Researcher: An arginine on a loop of UPF0235 protein Lspi_0812, from Legionella, meets both chains of our antibody Fv. Nearby lie several lysines, a partly hydrophobic helix and the C-terminal tail.

The target sequence is: MPDTINYSISVPKVSYQPWLERFPDYLQLTLRVKPASRVNALFIDNANRLQLTLKAKPQDGKANKMLIVYLAKLLRLTQKQVIITAGLQARDKKVRLLVPGVMQEALVNALYECILIQSP

The starting design is: VH: QVQLQQSGPRLVRPSQTLSLTCAISGDSITNKGVSWSWIRQSPSRGLEWLGRTKVGSYQRNDYAVSVKSRITVNPDTSRNQFTLQLNSVTPEDTALYYCARVTVRGEELSQVFDYWGQGTLVTVSS VL: QSALTQPASVSGSPGQSITISCTGTSSDIEEIYVDSWYQQHPDKAPKVLLYEDNKRLSGVSSRFSGSKSGNTASLTISGLQAEDQADYHCSSSSSGFDWVFGGGTKLTVL

The predicted pose of the binder on its target:
Amino acid sequence: MPDTINYSISVPKVSYQPWLERFPDYLQLTLRVKPASRVNALFIDNANRLQLTLKAKPQDGKANKMLIVYLAKLLRLTQKQVIITAGLQARDKKVRLLVPGVMQEALVNALYECILIQSP
Amino acid sequence: QVQLQQSGPRLVRPSQTLSLTCAISGDSITNKGVSWSWIRQSPSRGLEWLGRTKVGSYQRNDYAVSVKSRITVNPDTSRNQFTLQLNSVTPEDTALYYCARVTVRGEELSQVFDYWGQGTLVTVSS
Amino acid sequence: QSALTQPASVSGSPGQSITISCTGTSSDIEEIYVDSWYQQHPDKAPKVLLYEDNKRLSGVSSRFSGSKSGNTASLTISGLQAEDQADYHCSSSSSGFDWVFGGGTKLTVL
Repeated sequence: MPDTINYSISVPKVSYQPWLERFPDYLQLTLRVKPASRVNALFIDNANRLQLTLKAKPQDGKANKMLIVYLAKLLRLTQKQVIITAGLQARDKKVRLLVPGVMQEALVNALYECILIQSP
Repeated sequence: QVQLQQSGPRLVRPSQTLSLTCAISGDSITNKGVSWSWIRQSPSRGLEWLGRTKVGSYQRNDYAVSVKSRITVNPDTSRNQFTLQLNSVTPEDTALYYCARVTVRGEELSQVFDYWGQGTLVTVSS
Repeated sequence: QSALTQPASVSGSPGQSITISCTGTSSDIEEIYVDSWYQQHPDKAPKVLLYEDNKRLSGVSSRFSGSKSGNTASLTISGLQAEDQADYHCSSSSSGFDWVFGGGTKLTVL
């Protein structure tokens, strides 16, 4: 049985996302990273920035490694499809998700379903 | 008040499909702030998470590696319930099965099982 | 074998404090350490006690507290009462789609 995303539900209206850019062969995310957290989590803050918490400590590239592993698993990509292109030493990072244009809408939809919403 | 009510057969033959249902009251299966899971418990393996479904604008299912090839979790939005199907069962699948709600708590967005069904002991035996 | 290690049993007398430990693992690509604790009475479903180390879910007694040192988390029950006799499970979630539980600790109130 494959893990499937059911697209029979209508797609939500697309809104501006300052943390998401589309290119012909990849999507680029702008992430605010918080290492040494209790959980790995992806959420949008009150300033509409995409936040990523990671359990890994910030030292020795551990947070960067965990970022790649976590996003690849979360989005069902290979680790080679997840590339940190800017901010290797900083909390604000640029990350490329290497996917062809025809797959990008599905990946964006999958990303939205991975973003956590805190219970009231 | 959220309540999860389980139903389904308690005896399943080896090689058959184990099927259980979890009916939700006091919440909606489409609540975007939560997801819905199956967990089992046996003396040899303790508590073992099996899989979950999240029903928002899209449906997302995630499964434990140990059962990924045999498991399906199906939401039914019209009946406000979700099901477990576990194919090709063996006696090692004998366990107490629970459904549970996953909620997001705290400043670091911990995911915990805050409401559980009553449990269903399923025996896999000839 | 679980990636979270708990003692099989602990015991204490009414009014005393007891502590249950749970130890995870750490690697360059995986951090498995406790983020929540569950209580399970006989023939009942588990119920969550703590998340994020020491945060109690609503309705959980302040006698239950948590702490962490490295990859070892501790659940402390102060003012031990007969109704605290139960199994206690630690848990870790790596990504919101992979949960690991400890083997459980049976608490006996003498």

Modeller: That arginine is R38. Every structure and binding effect here is computed, and none is measured. Numbering runs sequentially along each chain, without an antibody scheme. Binder residues carry VH or VL, and unprefixed residues belong to the target.

Researcher: VL S94, in CDR-L3, only grazes N40 and K55. What does VL S94Q do?

Modeller: It ranks about level with the starting design, which remains the current lead. The glutamine just brushes K55, so the longer polar side chain seems to find nothing more to hold.

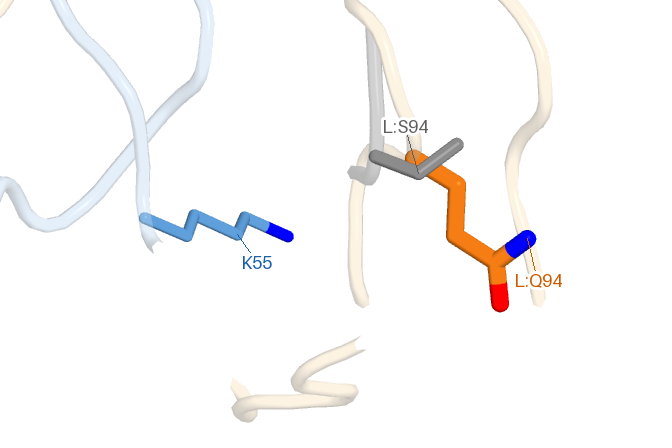
VL S94Q beside K55, with the old side chain in gray, the new one in orange and target residues in blue. Only one of the repeated predictions is pictured each time, with dashes for its possible hydrogen bonds; the description keeps to bonds found in a majority of the models.

Researcher: What about an aromatic ring at the same spot, VL S94Y?

Modeller: The ranking hardly moves. The tyrosine rests against Y70 and K73, but VL Y33 loses its hydrogen bond to the S37 backbone and VL D53 its packing against R38. The gains and losses may cancel.

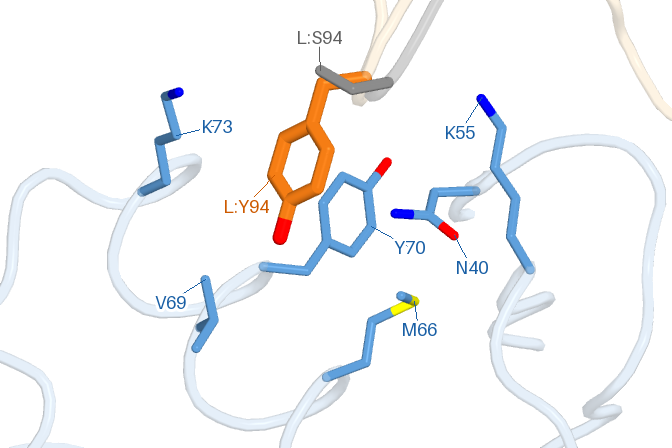
VL S94Y with N40, K55, Y70 and K73.

Researcher: In CDR-H2, VH G56 makes faint contact with E113. How does VH G56S fare?

Modeller: It scores on a par with the current lead and is not kept. The serine hydrogen-bonds to E113, but such a bond may do little more than replace one with water.

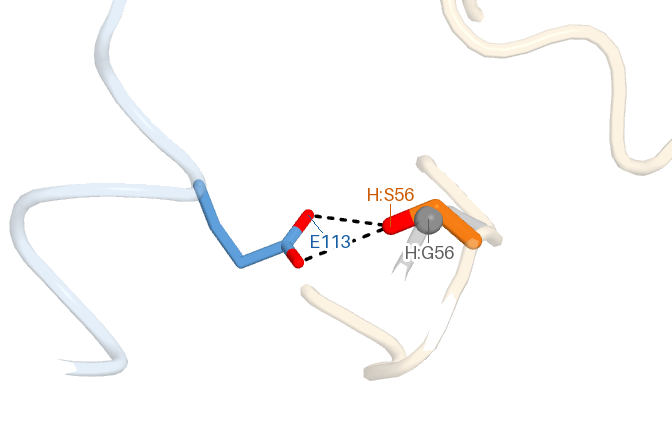
VH G56S beside E113.

Researcher: Take VH R60N + VH T103H + VH E108L + VL D35Q. The CDR-H2 arginine hydrogen-bonds to the L74 backbone and touches C114. In CDR-H3, the threonine bonds to S119 and the glutamate to the R38 backbone. The CDR-L1 aspartate lies against V39.

Modeller: This variant scores far below the current lead, and its position on the target is uncertain. Disturbing several hydrogen bonds at once could be responsible, but no single mutation can be blamed.

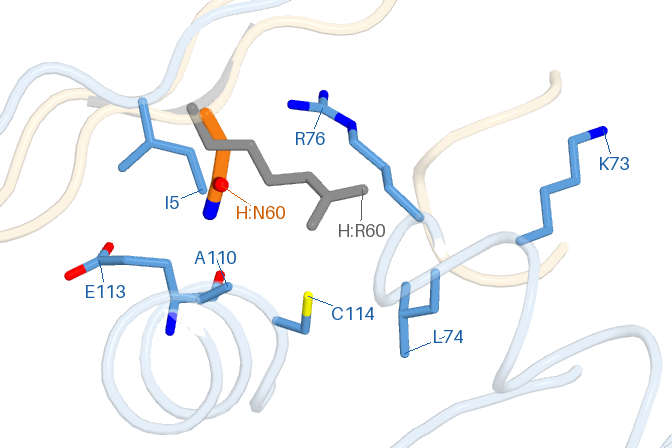
VH R60N laid onto the earlier design's pose, near L74, R76 and C114.

Researcher: VH V104, in CDR-H3, sits against Q118 and pairs its backbone with that of S119. What happens with VH V104L alone?

Modeller: It is predicted to destabilize the complex severely, leaving no reliable binding geometry. Leucine is only one carbon larger, but it branches farther from the backbone. Valine's small size and preference for extended conformations may both suit pairing with the target's tail.

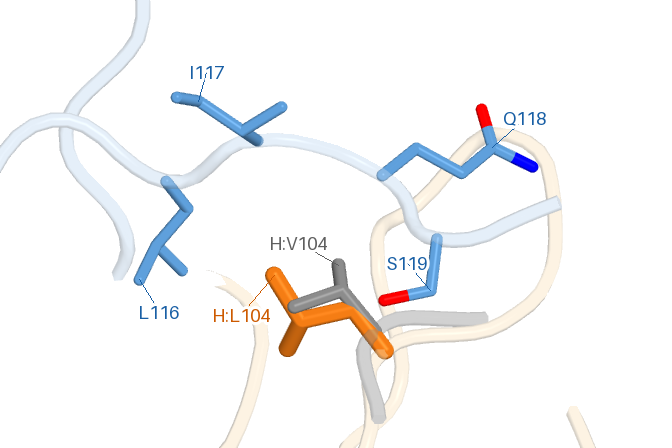
VH V104L with L116, I117, Q118 and S119.

Researcher: And VL D35Y, replacing the aspartate next to V39?

Modeller: That ranks lower, with no dependable pose to inspect. A small acidic residue plausibly suits the neighbourhood of R38 and K55 better than a bulky ring does.

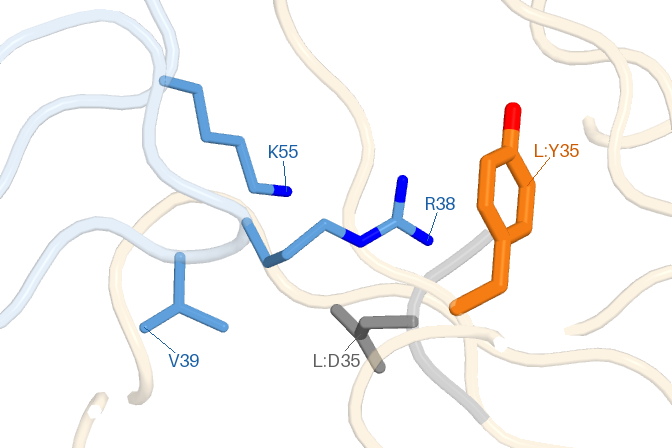
VL D35Y laid onto the earlier design's pose, near R38, V39 and K55.

Researcher: VH L109, in CDR-H3, nestles against F43, L116 and Q118. What does VH L109K do?

Modeller: It is expected to enhance affinity and becomes the current lead. The lysine keeps the F43 contact and hydrogen-bonds to Q118, so its carbon chain probably stands in for leucine while its amine adds a polar link. Elsewhere, VH V104 gains contact with L116 and VL F97 with Y70, while VL I29 leaves K65 and VL Y33 loses its bond to S37.

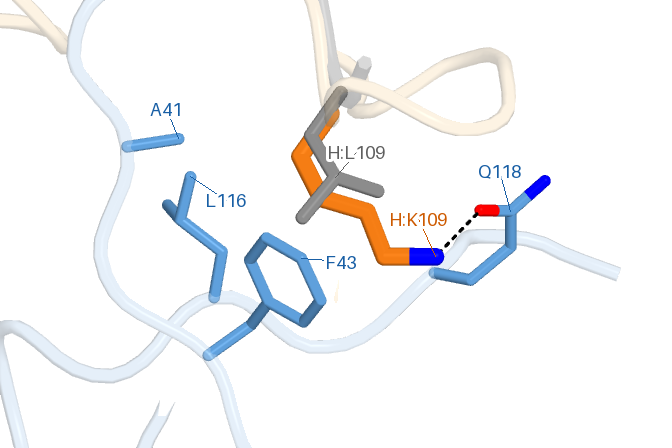
VH L109K with A41, F43, L116 and Q118.

Researcher: On that background comes VH G56Y + VH V104H + VL S94L + VL F97E. The glycine grazes E113, the valine now lines L116 through S119, and the serine has no steady partner. The CDR-L3 phenylalanine covers Y70, K73 and L74.

Modeller: It ranks far worse and cannot be placed reliably. Putting polar side chains at the valine and phenylalanine positions probably costs hydrophobic contact, though the effects cannot be separated.

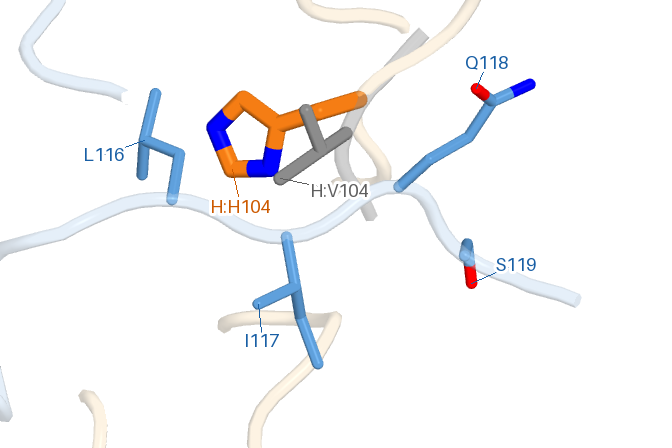
VH V104H with L116, I117, Q118 and S119.

Researcher: How about VH K54I + VH V104E + VL S93R + VL S94R? The CDR-H2 lysine leans on E113 and the valine holds the tail. Of the serines, only VL S93 brushes the target, at K55.

Modeller: A large drop in affinity is expected, and no clear pose emerges. The arginines may be repelled around K55, and glutamate seems a poor substitute for valine beside L116 and I117.

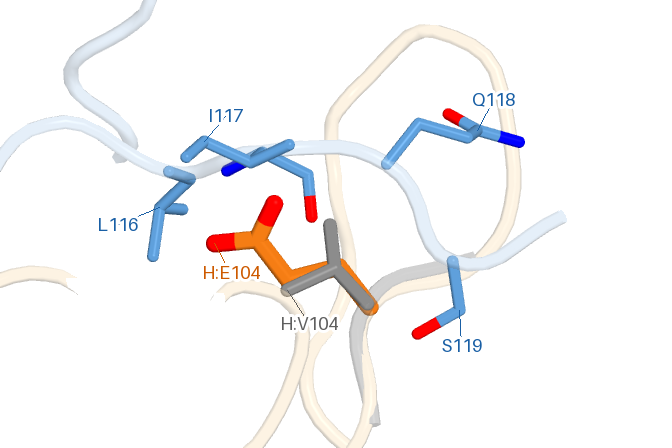
VH V104E laid onto the earlier design's pose, alongside L116 through S119.

Researcher: Consider VH V104I + VH K109L + VH Q111F + VL E31F. Besides the valine on the tail and the lysine on F43 and Q118, this changes a CDR-H3 glutamine skimming L116 and a CDR-L1 glutamate whose backbone bonds to K55.

Modeller: The variant ranks much lower, with its contacts unresolved. It undoes the favorable lysine mutation. Isoleucine keeps valine's branching and might still be too large, but this combination cannot establish that.

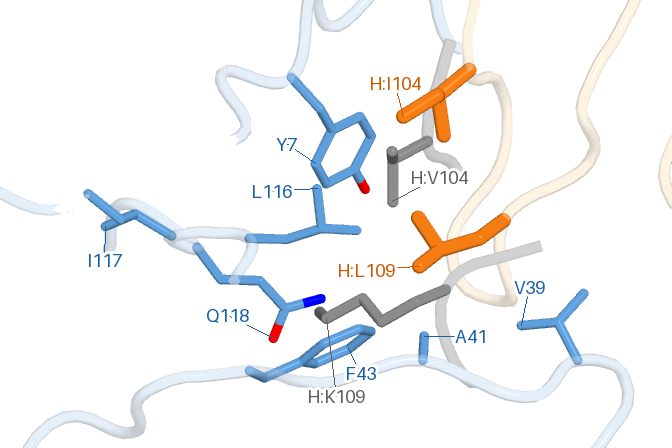
VH K109L + VH V104I with F43, L116, I117 and Q118.

Researcher: What of VH Y58W + VL D53Y + VL S92Y + VL S95I? The CDR-H2 tyrosine lies along N109, A110 and E113, and the CDR-L2 aspartate forms a salt bridge with R38. In CDR-L3, VL S92 grazes K55 and VL S95 meets Y70.

Modeller: Together they are predicted to destabilize the complex greatly, and the docking is uncertain. Every replacement is larger and a salt bridge partner disappears, so crowding and lost charge pairing are both possible causes.

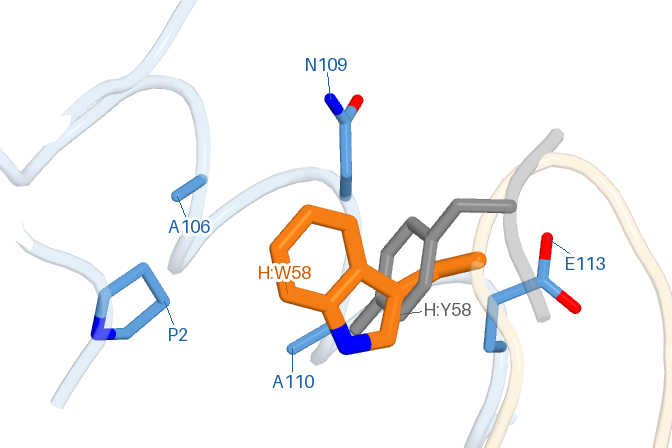
VH Y58W with N109, A110 and E113.

Researcher: Then there is VH Q111F + VL D28E + VL D53S + VL D98W. VL D53 pairs with R38, while the others make light contact: VH Q111 with L116, VL D28 in CDR-L1 with K65, and VL D98 in CDR-L3 with K73.

Modeller: It scores below the current lead. In a shifted pose, VL W98 lies against K73 and L74, VL E28 reaches K62, and VL S53 hydrogen-bonds to R38, while VH F111 finds no stable partner. Despite some other new contacts, VH G33 and VH T103 lose their hydrogen bonds to S119. The added packing apparently fails to repay those bonds and the salt bridge.

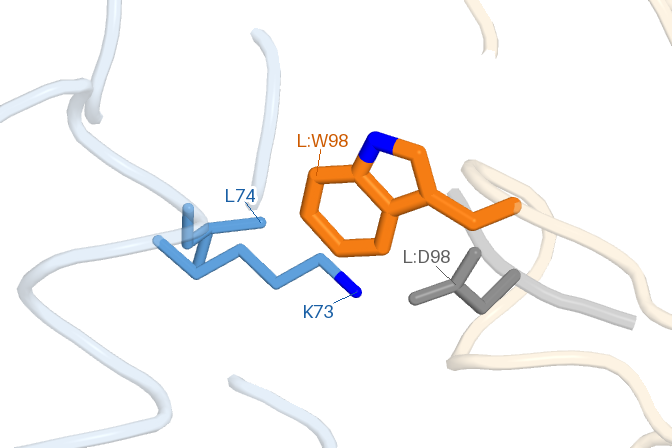
VL D98W with K73 and L74.

Researcher: VL S94 has no consistent contact in the current lead. How does VL S94Q behave with VH K109 present?

Modeller: The ranking is essentially unchanged, so the serine stays. The glutamine only skims N40 and K55, presumably too lightly to matter.

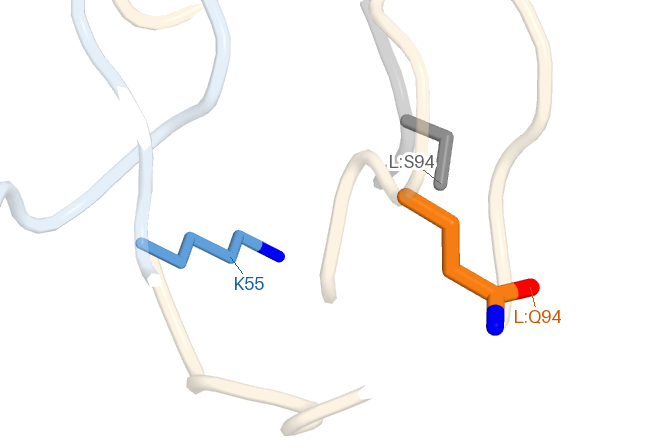
VL S94Q beside K55.

Researcher: And VH E108W + VH K109Y + VL E52Y + VL D98Y? VH E108 has a salt bridge and a hydrogen bond with R38, and VH K109 meets F43 and Q118. VL E52, in CDR-L2, brushes R38, as VL D98 does K73.

Modeller: It scores about the same and is not carried forward. VH W108 rests on K34, VH Y109 covers F43, L116 and Q118, and VL Y52 leans on R38, while VL Y98 scarcely reaches K73. VH K54 also gains a salt bridge with E113. These contacts may offset the polar ones given up.

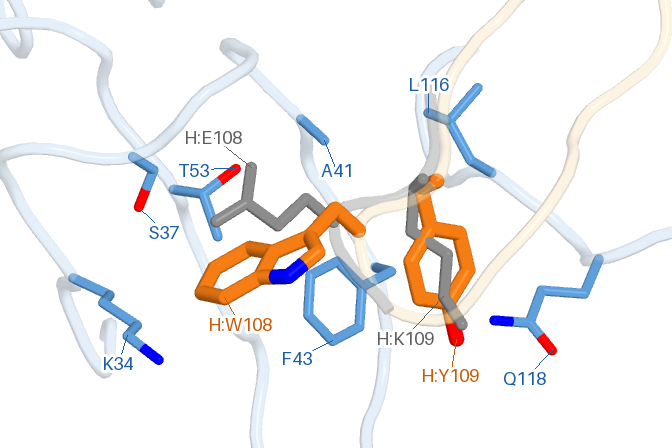
VH K109Y + VH E108W with K34, F43, L116 and Q118.

Researcher: What about VH K54R + VH V104L + VH K109L + VL E31Y? In that order, the old residues contact E113, the tail, F43 with Q118, and K55.

Modeller: This set is expected to reduce affinity sharply, and it yields no trustworthy structure. VH V104L is highly unfavorable alone in the starting design and could be enough here, so we learn little about the other mutations.

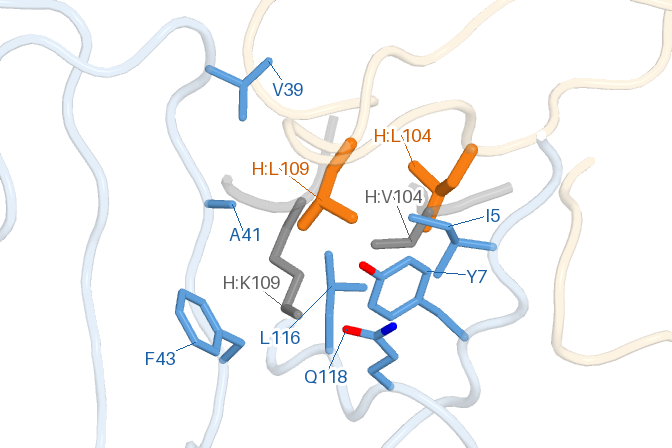
VH V104L + VH K109L with F43, L116 and Q118.

Researcher: Take VH K32R + VH S57M + VL S94Q + VL G96E. The CDR-H1 lysine grazes I117, and the backbone of the CDR-H2 serine bonds to E113. Neither CDR-L3 residue has a steady contact.

Modeller: It ranks far higher and becomes the current lead. The pose shifts, and VH R32 forms a salt bridge with E113. VH M57 keeps the backbone bond while settling against V11, N109 and E113. VL Q94 pairs backbones with N40 and touches K55, while VL E96 hydrogen-bonds to Y70 and contacts L74. VH R60 gains a bond to the K73 backbone, although VH T103 and VH K109 lose theirs to S119 and Q118.

The benefit probably comes from engaging underused positions on both chains. No mutation earns the credit individually, and VL S94Q alone makes no appreciable difference.

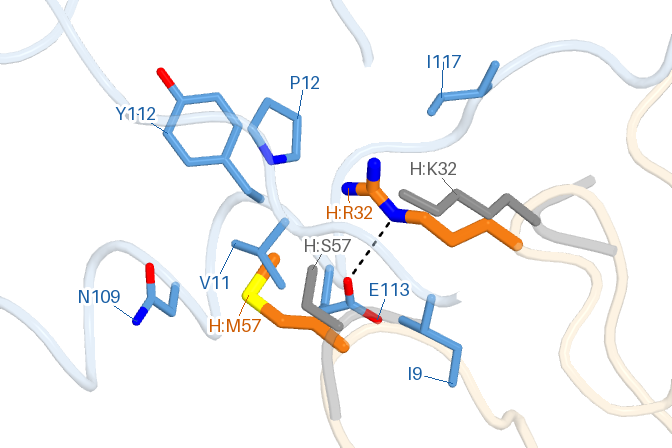
VH S57M + VH K32R with V11, N109, E113 and I117.

Researcher: How does VH R60W + VH G106Y + VL S27D + VL Q94T compare? The arginine bonds to the K73 and L74 backbones, though it sits near the like-charged R76. The CDR-H3 glycine brushes Q118, the CDR-L1 serine's backbone bonds to K57, and the glutamine meets N40 and K55.

Modeller: It scores far below the current lead, without a credible pose. Tryptophan removes the like-charge pairing but probably cannot reproduce arginine's hydrogen bonds, and replacing glycine may strain CDR-H3. Neither explanation is tested separately.

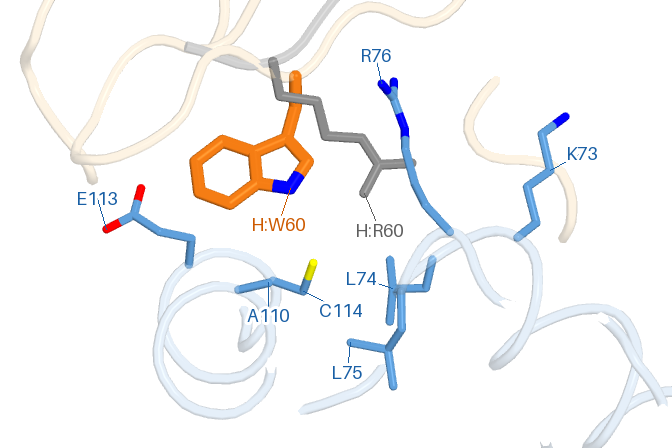
VH R60W laid onto the earlier design's pose, near K73, L74 and R76.

Researcher: Which design ranks highest overall?

Modeller: The one carrying VH K32R + VH S57M + VH L109K + VL S94Q + VL G96E. It scores far above the start, and its interface is predicted with confidence.

Its sequence is: VH: QVQLQQSGPRLVRPSQTLSLTCAISGDSITNRGVSWSWIRQSPSRGLEWLGRTKVGMYQRNDYAVSVKSRITVNPDTSRNQFTLQLNSVTPEDTALYYCARVTVRGEEKSQVFDYWGQGTLVTVSS VL: QSALTQPASVSGSPGQSITISCTGTSSDIEEIYVDSWYQQHPDKAPKVLLYEDNKRLSGVSSRFSGSKSGNTASLTISGLQAEDQADYHCSSSQSEFDWVFGGGTKLTVL

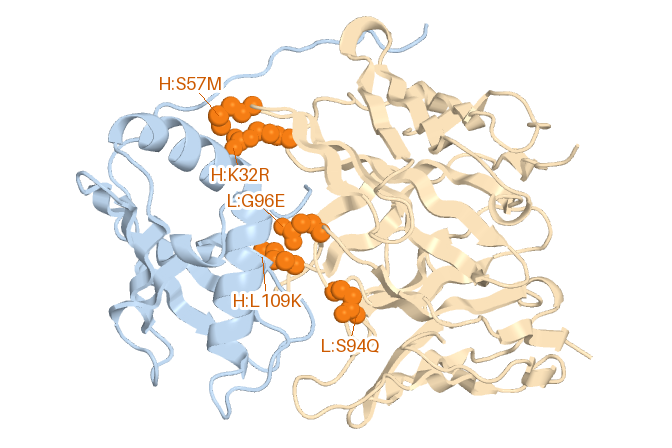
The whole final complex, with the target in pale blue, the binder in pale orange and side chains that differ from the start as orange spheres.

Researcher: So what does this target want from a binder?

Modeller: The predictions favor acidic side chains facing its basic loops: VH E108 and VL D53 at R38, VL E30 at K55, VL E31 at K57, and VH D62 at R76. Around the acidic E113, they favor the positive VH R32 together with flexible packing from VH M57. The helix bearing Y70, K73 and L74 takes an aromatic ring from VL F97 and hydrogen bonds from VL E96 and VH R60.

Along the tail, the preference is for a compact valine at VH 104, with its backbone paired to S119. At VH 109, it is for a side chain that can lie against F43 and has a polar tip, as lysine does.

The predictions argue against replacing VH V104, since every variant doing so ranks far worse, although only leucine is tested alone. They also disfavor tyrosine at VL 35, and no variant adding aromatic bulk ranks higher. What they favor is keeping the established anchors while giving loosely engaged positions complementary partners.